# Mutating a minibinder against a DUF4354 family protein

The target, a DUF4354 family protein from Pseudomonadota: MNLKLFVAAVSCSVSFSAFADITDSIAVYSTQKNQGSVSLGEKSFFTKDFKISIANISNKPIDLNKICLRAFSKDGKEFKLDTIDEKLAKGLLSPGKSINGFAVFASDDASVSTAAVVKALSVCK

The starting binder, a 72-residue minibinder: DKAKELFEEFEEAFNEIAERVKNDDDSISLFFQLGILLRIFAKELYKETGDEELVKKVYKTFKKKIDELKNQ

Predicted starting complex, target first:
Amino acid sequence: MNLKLFVAAVSCSVSFSAFADITDSIAVYSTQKNQGSVSLGEKSFFTKDFKISIANISNKPIDLNKICLRAFSKDGKEFKLDTIDEKLAKGLLSPGKSINGFAVFASDDASVSTAAVVKALSVCK
Amino acid sequence: DKAKELFEEFEEAFNEIAERVKNDDDSISLFFQLGILLRIFAKELYKETGDEELVKKVYKTFKKKIDELKNQ
């Protein structure tokens, strides 16, 4: 008795290697602080300060040197880091630990005053 | 010459911000502004003089002054 025609659709399971993104291992909390400007002759820089907390939410040490901070307005305009407390940028952050410090973002115009949140990127530009 | 004008402008701006440190309850932002001013000055001074050693000496001098203000 020959009743079986099974078409086995062999699904090739493509093994996806999860790319470990260092930003999935940290939480960044930012608080807006002061804004200002600096002028020398005809050259001006505008600044926005943030208090930053970085928490290691993984079970492995995190190399802070591999983290890049970028500030964003609500409309998605981005601002480059100008100055940061060294303790936020160097060394290892142990699992479950956090560290606090200040960071300054700058632009050539007043738009940096609209920066509202700081995010971590795994690659600096 | 333009390097001398640049020095005079820098010193005026530097001293103004440094004086505000004495009168501001939150001086952290003012120290960031001094650092930014110094970096702008160093870039412009190098553009005017091409003298890397002069720029390094000036930068180190004023960086030390900023650090001394932090410790007061």

The site consists mostly of target strands, with hydrophobic V38, L40, F45, F102 and V104 among polar N34, T47 and T83 and charged K43, D49 and D82. The binder initially meets it mainly through helix 2. Every structure and effect on binding described here comes from computation, not laboratory measurement.

## Q33L+F41M

Does Q33L+F41M reduce predicted binding to the target? Yes, it reduces it sharply.

In the starting helix 2, Q33 rests against target V38 and F41 against target L40. Both replacements are hydrophobic, as these partners are, yet the mutant has no reliable modelled pose, so neither mutation can be singled out. The starting design remains the running best.

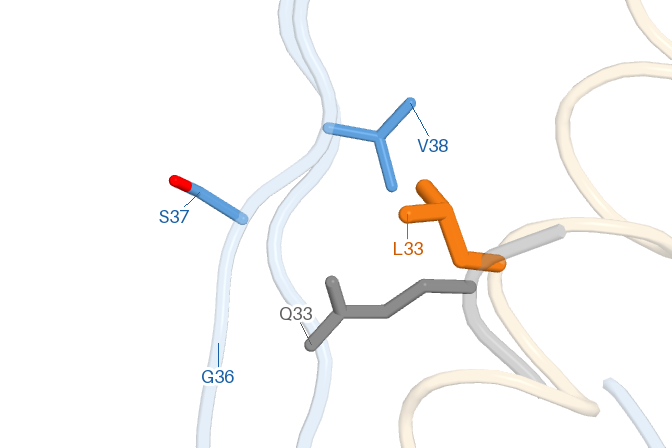
Q33L beside target G36, S37 and V38, with the old side chain gray, the new one orange and target residues blue. Throughout, dashed lines are the polar contacts of just the one model drawn; the text goes by what most predictions agree on, which may be fewer bonds.

## D26G+I36F

How does D26G+I36F alter the way the binder recognises the target? Predicted recognition worsens greatly.

The binder's loop residue D26 hydrogen-bonds to target N34, while I36 in helix 2 fits against target V38, F45 and D82. Glycine cannot make that side-chain bond, and phenylalanine may be too bulky for the space, but no dependable pose emerges to check either idea. Both mutations are dropped.

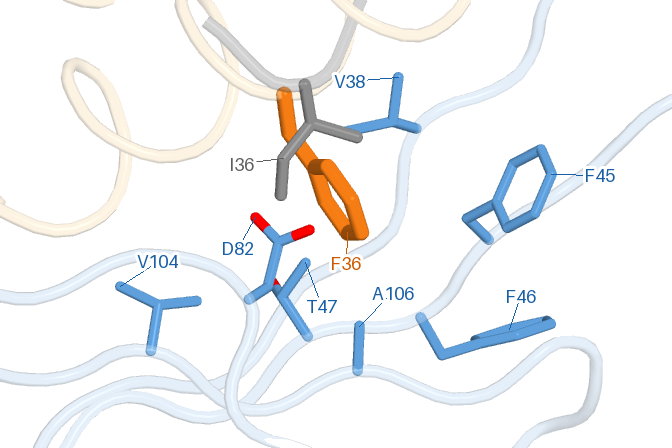
I36F among target V38, F45, T47, D82 and V104.

## F32S+F41L+K47Y

What impact does F32S+F41L+K47Y have on binding strength? Predicted strength increases greatly.

All three lie in helix 2. F32 lay against target T83, F102 and V104; serine keeps the V104 contact and hydrogen-bonds to target D82, suggesting that a small hydroxyl suits this partly acidic spot. L41 retains the contact with target L40. Y47 makes no lasting contact, but removes a positive charge near target K43.

Elsewhere, binder E9 and F10 reach target L40, and binder I28 reaches target T83. The binder loses S29's contact with target N34, R39's hydrogen bond to target T83 and E44's salt bridge to target K43. The mutations share the credit, and this mutant becomes the running best.

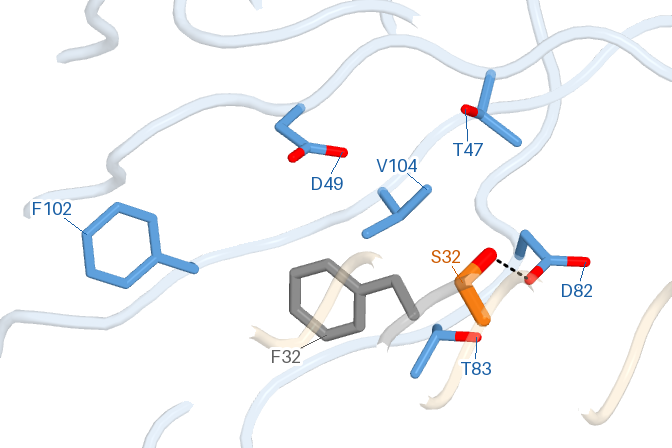
F32S near target D82, T83, F102 and V104.

## S29G+F31I

Does S29G+F31I reduce predicted binding? No, it increases it.

In helix 2, position 29 only grazes target D49 and V104 as either serine or glycine, and position 31 has no persistent target contact before or after. The contacts do not explain the gain. Both mutations join the running best.

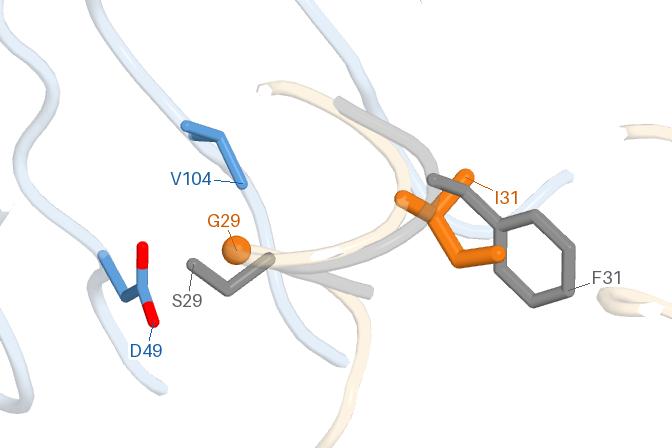
S29G+F31I, shown with target D49 and V104.

## E9D+Q33E

How does E9D+Q33E change recognition of the target? Predicted recognition worsens.

E9 in helix 1 touches target L40 and hydrogen-bonds to the backbone of target G41; the shorter aspartate loses the bond and hardly reaches L40. Binder Q33 by now hydrogen-bonds to target T47, whereas glutamate keeps only the contact with target V38. Shorter reach or added negative charge could be responsible. The running best stands.

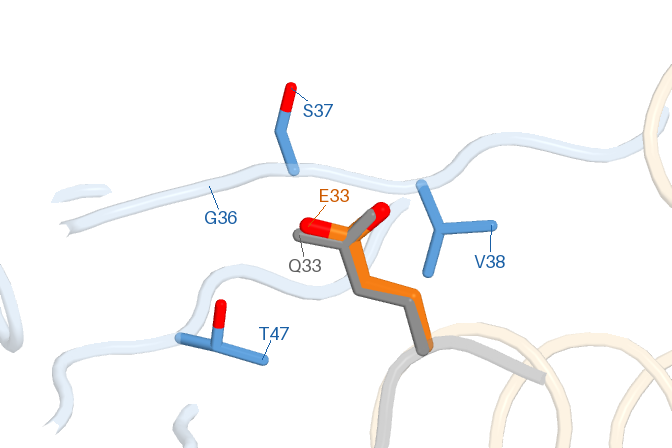
Q33E beside target G36, S37, V38 and T47.

## F10Y+S32D

What does F10Y+S32D do to binding strength? Predicted strength falls steeply.

F10 in helix 1 leans on target L40, and tyrosine adds a hydroxyl by that hydrophobic partner. Aspartate replaces the binder's hydrogen-bond donor to target D82 with a like charge. Repulsion is plausible, though the mutant's placement is too uncertain to confirm it. Neither mutation is kept.

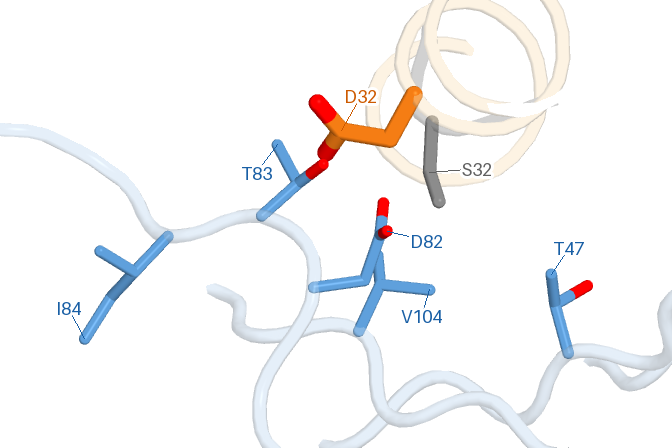
S32D overlaid on the earlier design's pose, near target T47, D82, T83 and V104.

## I17K+D24G

Does I17K+D24G weaken predicted binding? No, it strengthens it.

I17 in helix 1 scarcely reaches target V38. Lysine lies against V38 and hydrogen-bonds to the backbone of target S37, a natural fit for a long hydrocarbon chain ending in an amine. Loop position 24 makes no stable contact either way, but nearby binder D26 now touches target N34 and regains its hydrogen bond, while also approaching the like-charged target D49. Either mutation may contribute, and both enter the running best.

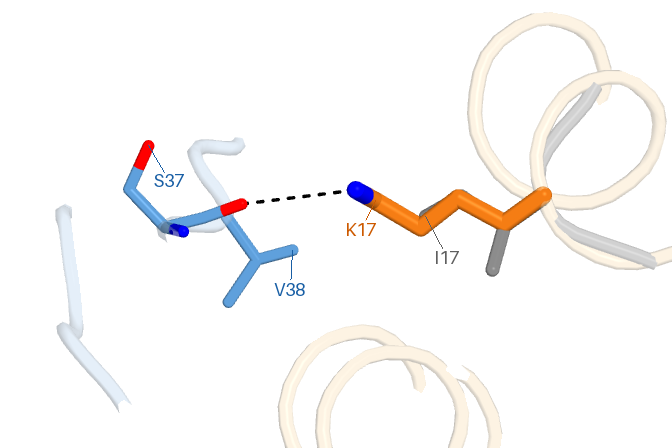
I17K beside target S37 and V38.

## L6I+Q33N+L41M

How does L6I+Q33N+L41M affect recognition? Predicted recognition becomes much worse.

L6 in helix 1 sits against target L40, which isoleucine only brushes; binder M41 keeps its own contact there. The shorter N33 still touches target V38 but loses the bond to target T47. Binder E44 recovers its salt bridge to target K43, but binder K17 loses both contacts and D26 its hydrogen bond. Several losses may add up, and the running best stays.

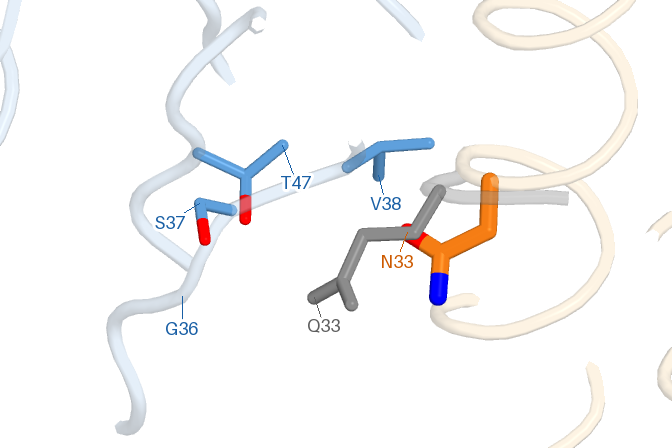
Q33N beside target G36, S37, V38 and T47.

## E16S+S32L+I36V

What is the impact of E16S+S32L+I36V on binding strength? Predicted strength decreases greatly.

Binder position 16, in helix 1, has no regular target contact in either form. L32 touches target D49, F102 and V104 but cannot hydrogen-bond to D82. The smaller V36 keeps target V38 and D82, exchanging F45 for T47 and V104. Binder K17 and D26 also lose packing. The new hydrophobic contacts apparently fail to compensate, and the mutant is set aside.

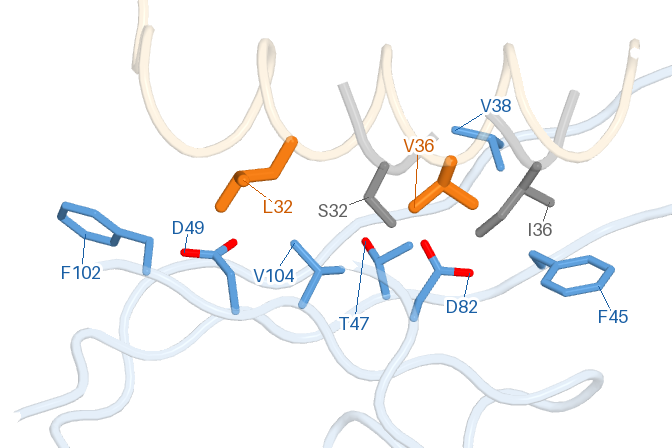
S32L+I36V among target V38, F45, T47, D49, D82, F102 and V104.

## L6I+I28M+L37N

Does L6I+I28M+L37N reduce predicted binding? Yes, by a wide margin.

Binder L6 contacts target L40. In helix 2, I28 covers target T83, F102 and V104, and L37 bridges target V38 and L40. A polar asparagine seems a poor match for that last hydrophobic pair, but without a trustworthy pose the three effects cannot be separated. None is carried forward.

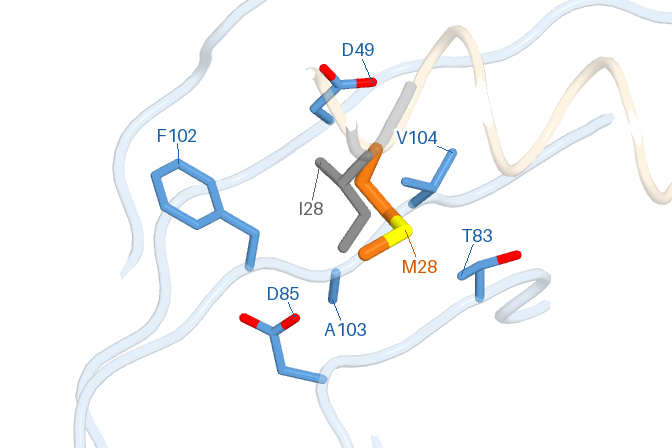
I28M overlaid on the earlier design's pose, near target T83, F102 and V104.

## F10K+L37V+L41F

How does F10K+L37V+L41F alter recognition? Predicted recognition deteriorates sharply.

All three original binder residues touch target L40. The mutations bring a charge, a shorter branch and a larger ring to the same patch, and no convincing pose results. Disrupted packing around L40 is a reasonable inference. The running best is unchanged.

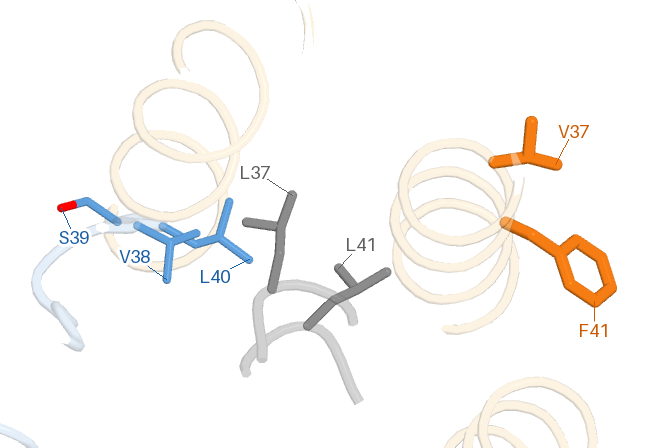
L37V+L41F overlaid on the earlier design's pose, beside target V38, S39 and L40.

## S32L+F62Y

What effect does S32L+F62Y have on binding strength? Predicted strength drops greatly.

Binder L32 again trades the bond to target D82 for contacts with target D49 and F102. Binder K17 slips off target V38, and I28 off target T83. Position 62 in helix 3 makes no sustained target contact with either ring, so S32L is the likelier cause, although F62Y could affect the fold. Both are discarded.

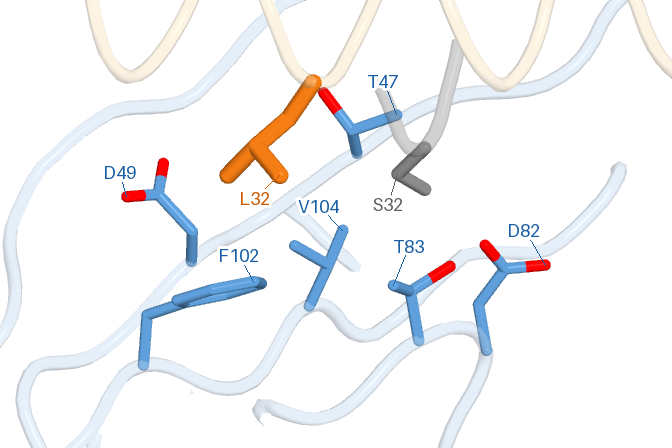
S32L among target D49, D82, F102 and V104.

## S32L+Q33E

Does S32L+Q33E lower predicted binding? Yes, it lowers it greatly.

These helix 2 neighbours give up their hydrogen bonds to target D82 and T47. Binder L32 rests on target T83 and V104, and E33 on target V38. Binder K17's contacts and D26's hydrogen bond disappear too, suggesting a wider shift in fit. The running best is retained.

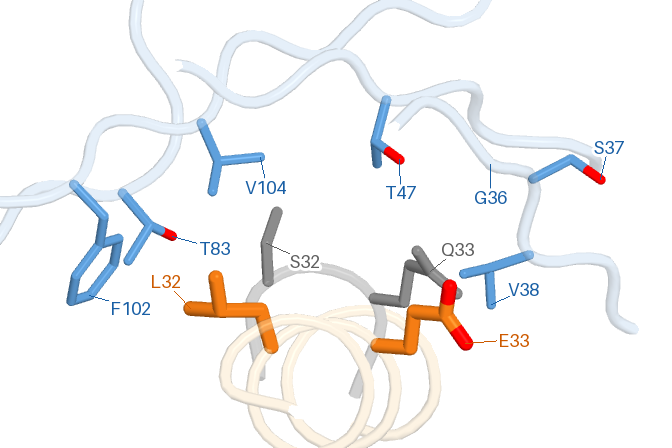
S32L+Q33E near target V38, T47, T83 and V104.

## Q33Y+L37V

How does Q33Y+L37V change recognition? Predicted recognition is about the same.

Binder Y33 touches target V38 without bonding to T47, and V37 still spans target V38 and L40. Binder S32 gains a contact with target T83, while binder K17's contacts and D26's hydrogen bond vanish. Those interactions and the T47 bond therefore seem dispensable here, and their loss alone is unlikely to explain the earlier declines. Tyrosine's broad ring may compensate. The running best stays in place.

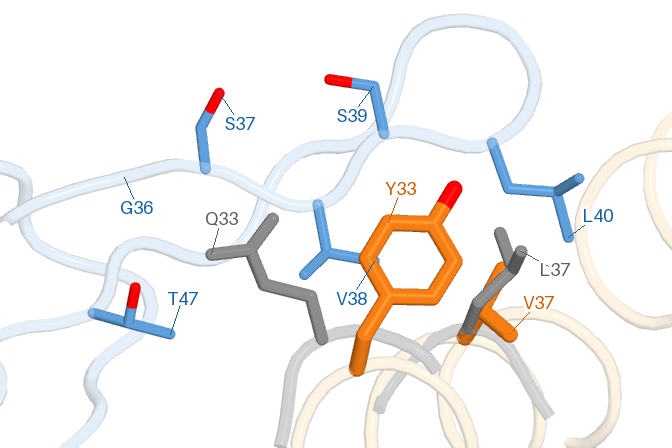
Q33Y+L37V beside target V38, L40 and T47.

## I28E+S32L

What impact does I28E+S32L have on binding strength? Predicted strength decreases steeply.

Of I28's partners, target T83, F102 and V104, glutamate keeps only F102, and it brings its charge near the acidic target D85. Binder L32 touches target T83 and V104 without bonding to D82. Binder K17's contacts and Q33's hydrogen bond also go. Repulsion may compound the loss of serine, and neither mutation is adopted.

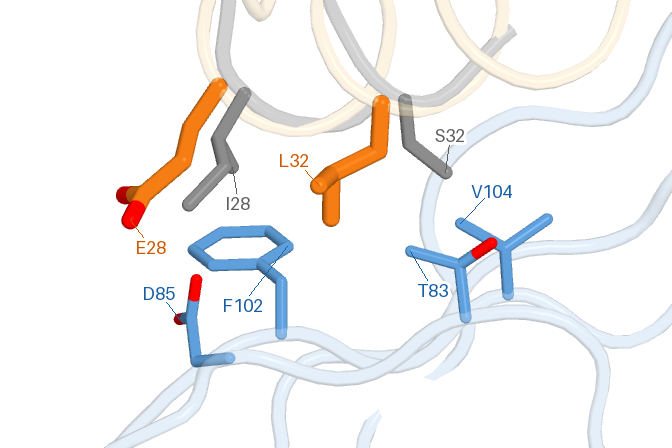
I28E+S32L near target T83, D85, F102 and V104, with the old binder overlaid on the new pose.

## D26N+S32L

Does D26N+S32L reduce predicted binding? Yes, it reduces it greatly.

Asparagine removes the binder loop's like charge near target D49, but loses the hydrogen bond to target N34 and hardly touches it. Binder L32 contacts only target V104, while binder K17 disengages and I28 leaves target T83. Every S32L mutant fares far worse in prediction, which implicates the leucine even though it never appears alone. This pair is dropped too.

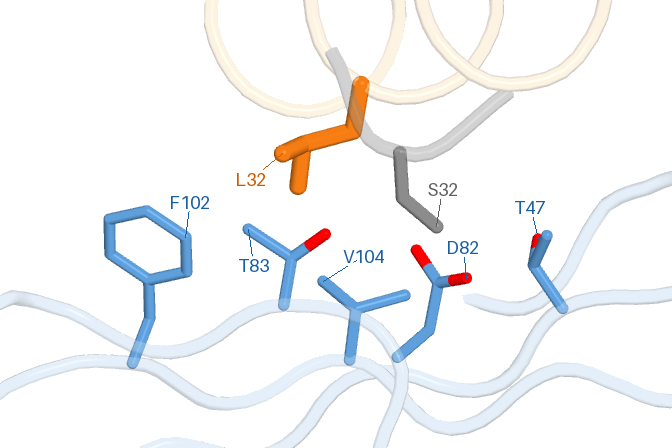
S32L near target D82, T83, F102 and V104.

## The overall best

The best design carries I17K+D24G+S29G+F31I+F32S+F41L+K47Y. It has a confidently modelled interface and is predicted to bind far better than the starting design.

Its sequence: DKAKELFEEFEEAFNEKAERVKNGDDSIGLISQLGILLRILAKELYYETGDEELVKKVYKTFKKKIDELKNQ

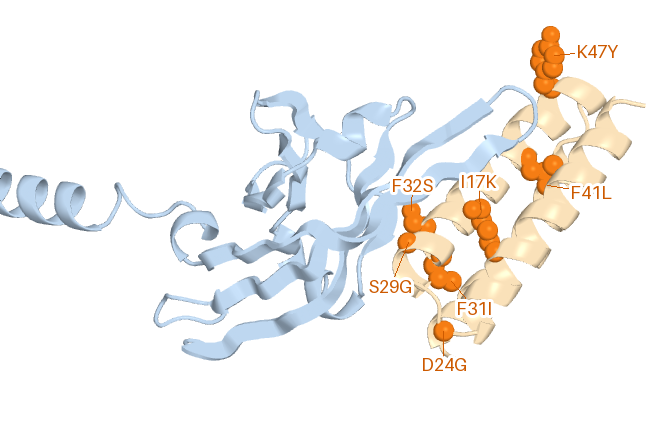
The final complex, with the target pale blue, the binder pale orange and side chains that differ from the start as orange spheres.

## What this target wants

The predictions favor hydrophobic cover over the target's strands. Binder L6, F10, L37, I40 and L41 surround target L40; binder I36 meets target V38 and F45; and binder I28 covers target F102 and V104. Next to this packing, they favor small, polar serine at binder position 32 and arginine at 39, both engaging target D82.

Long polar side chains appear to suit the edges, with binder E9 and K17 reaching the target backbone at G41 and S37. Binder Q33 and D26 add hydrogen bonds, though some give is evident: tyrosine at 33 together with valine at 37 is tolerated.

As these mutations come in combinations, the cautions are inferences. The predictions disfavor leucine at binder position 32 most consistently, and also weigh against acids at 28, 32 or 33, phenylalanine at 36, and polar or charged replacements in the binder's hydrophobic cluster around target L40.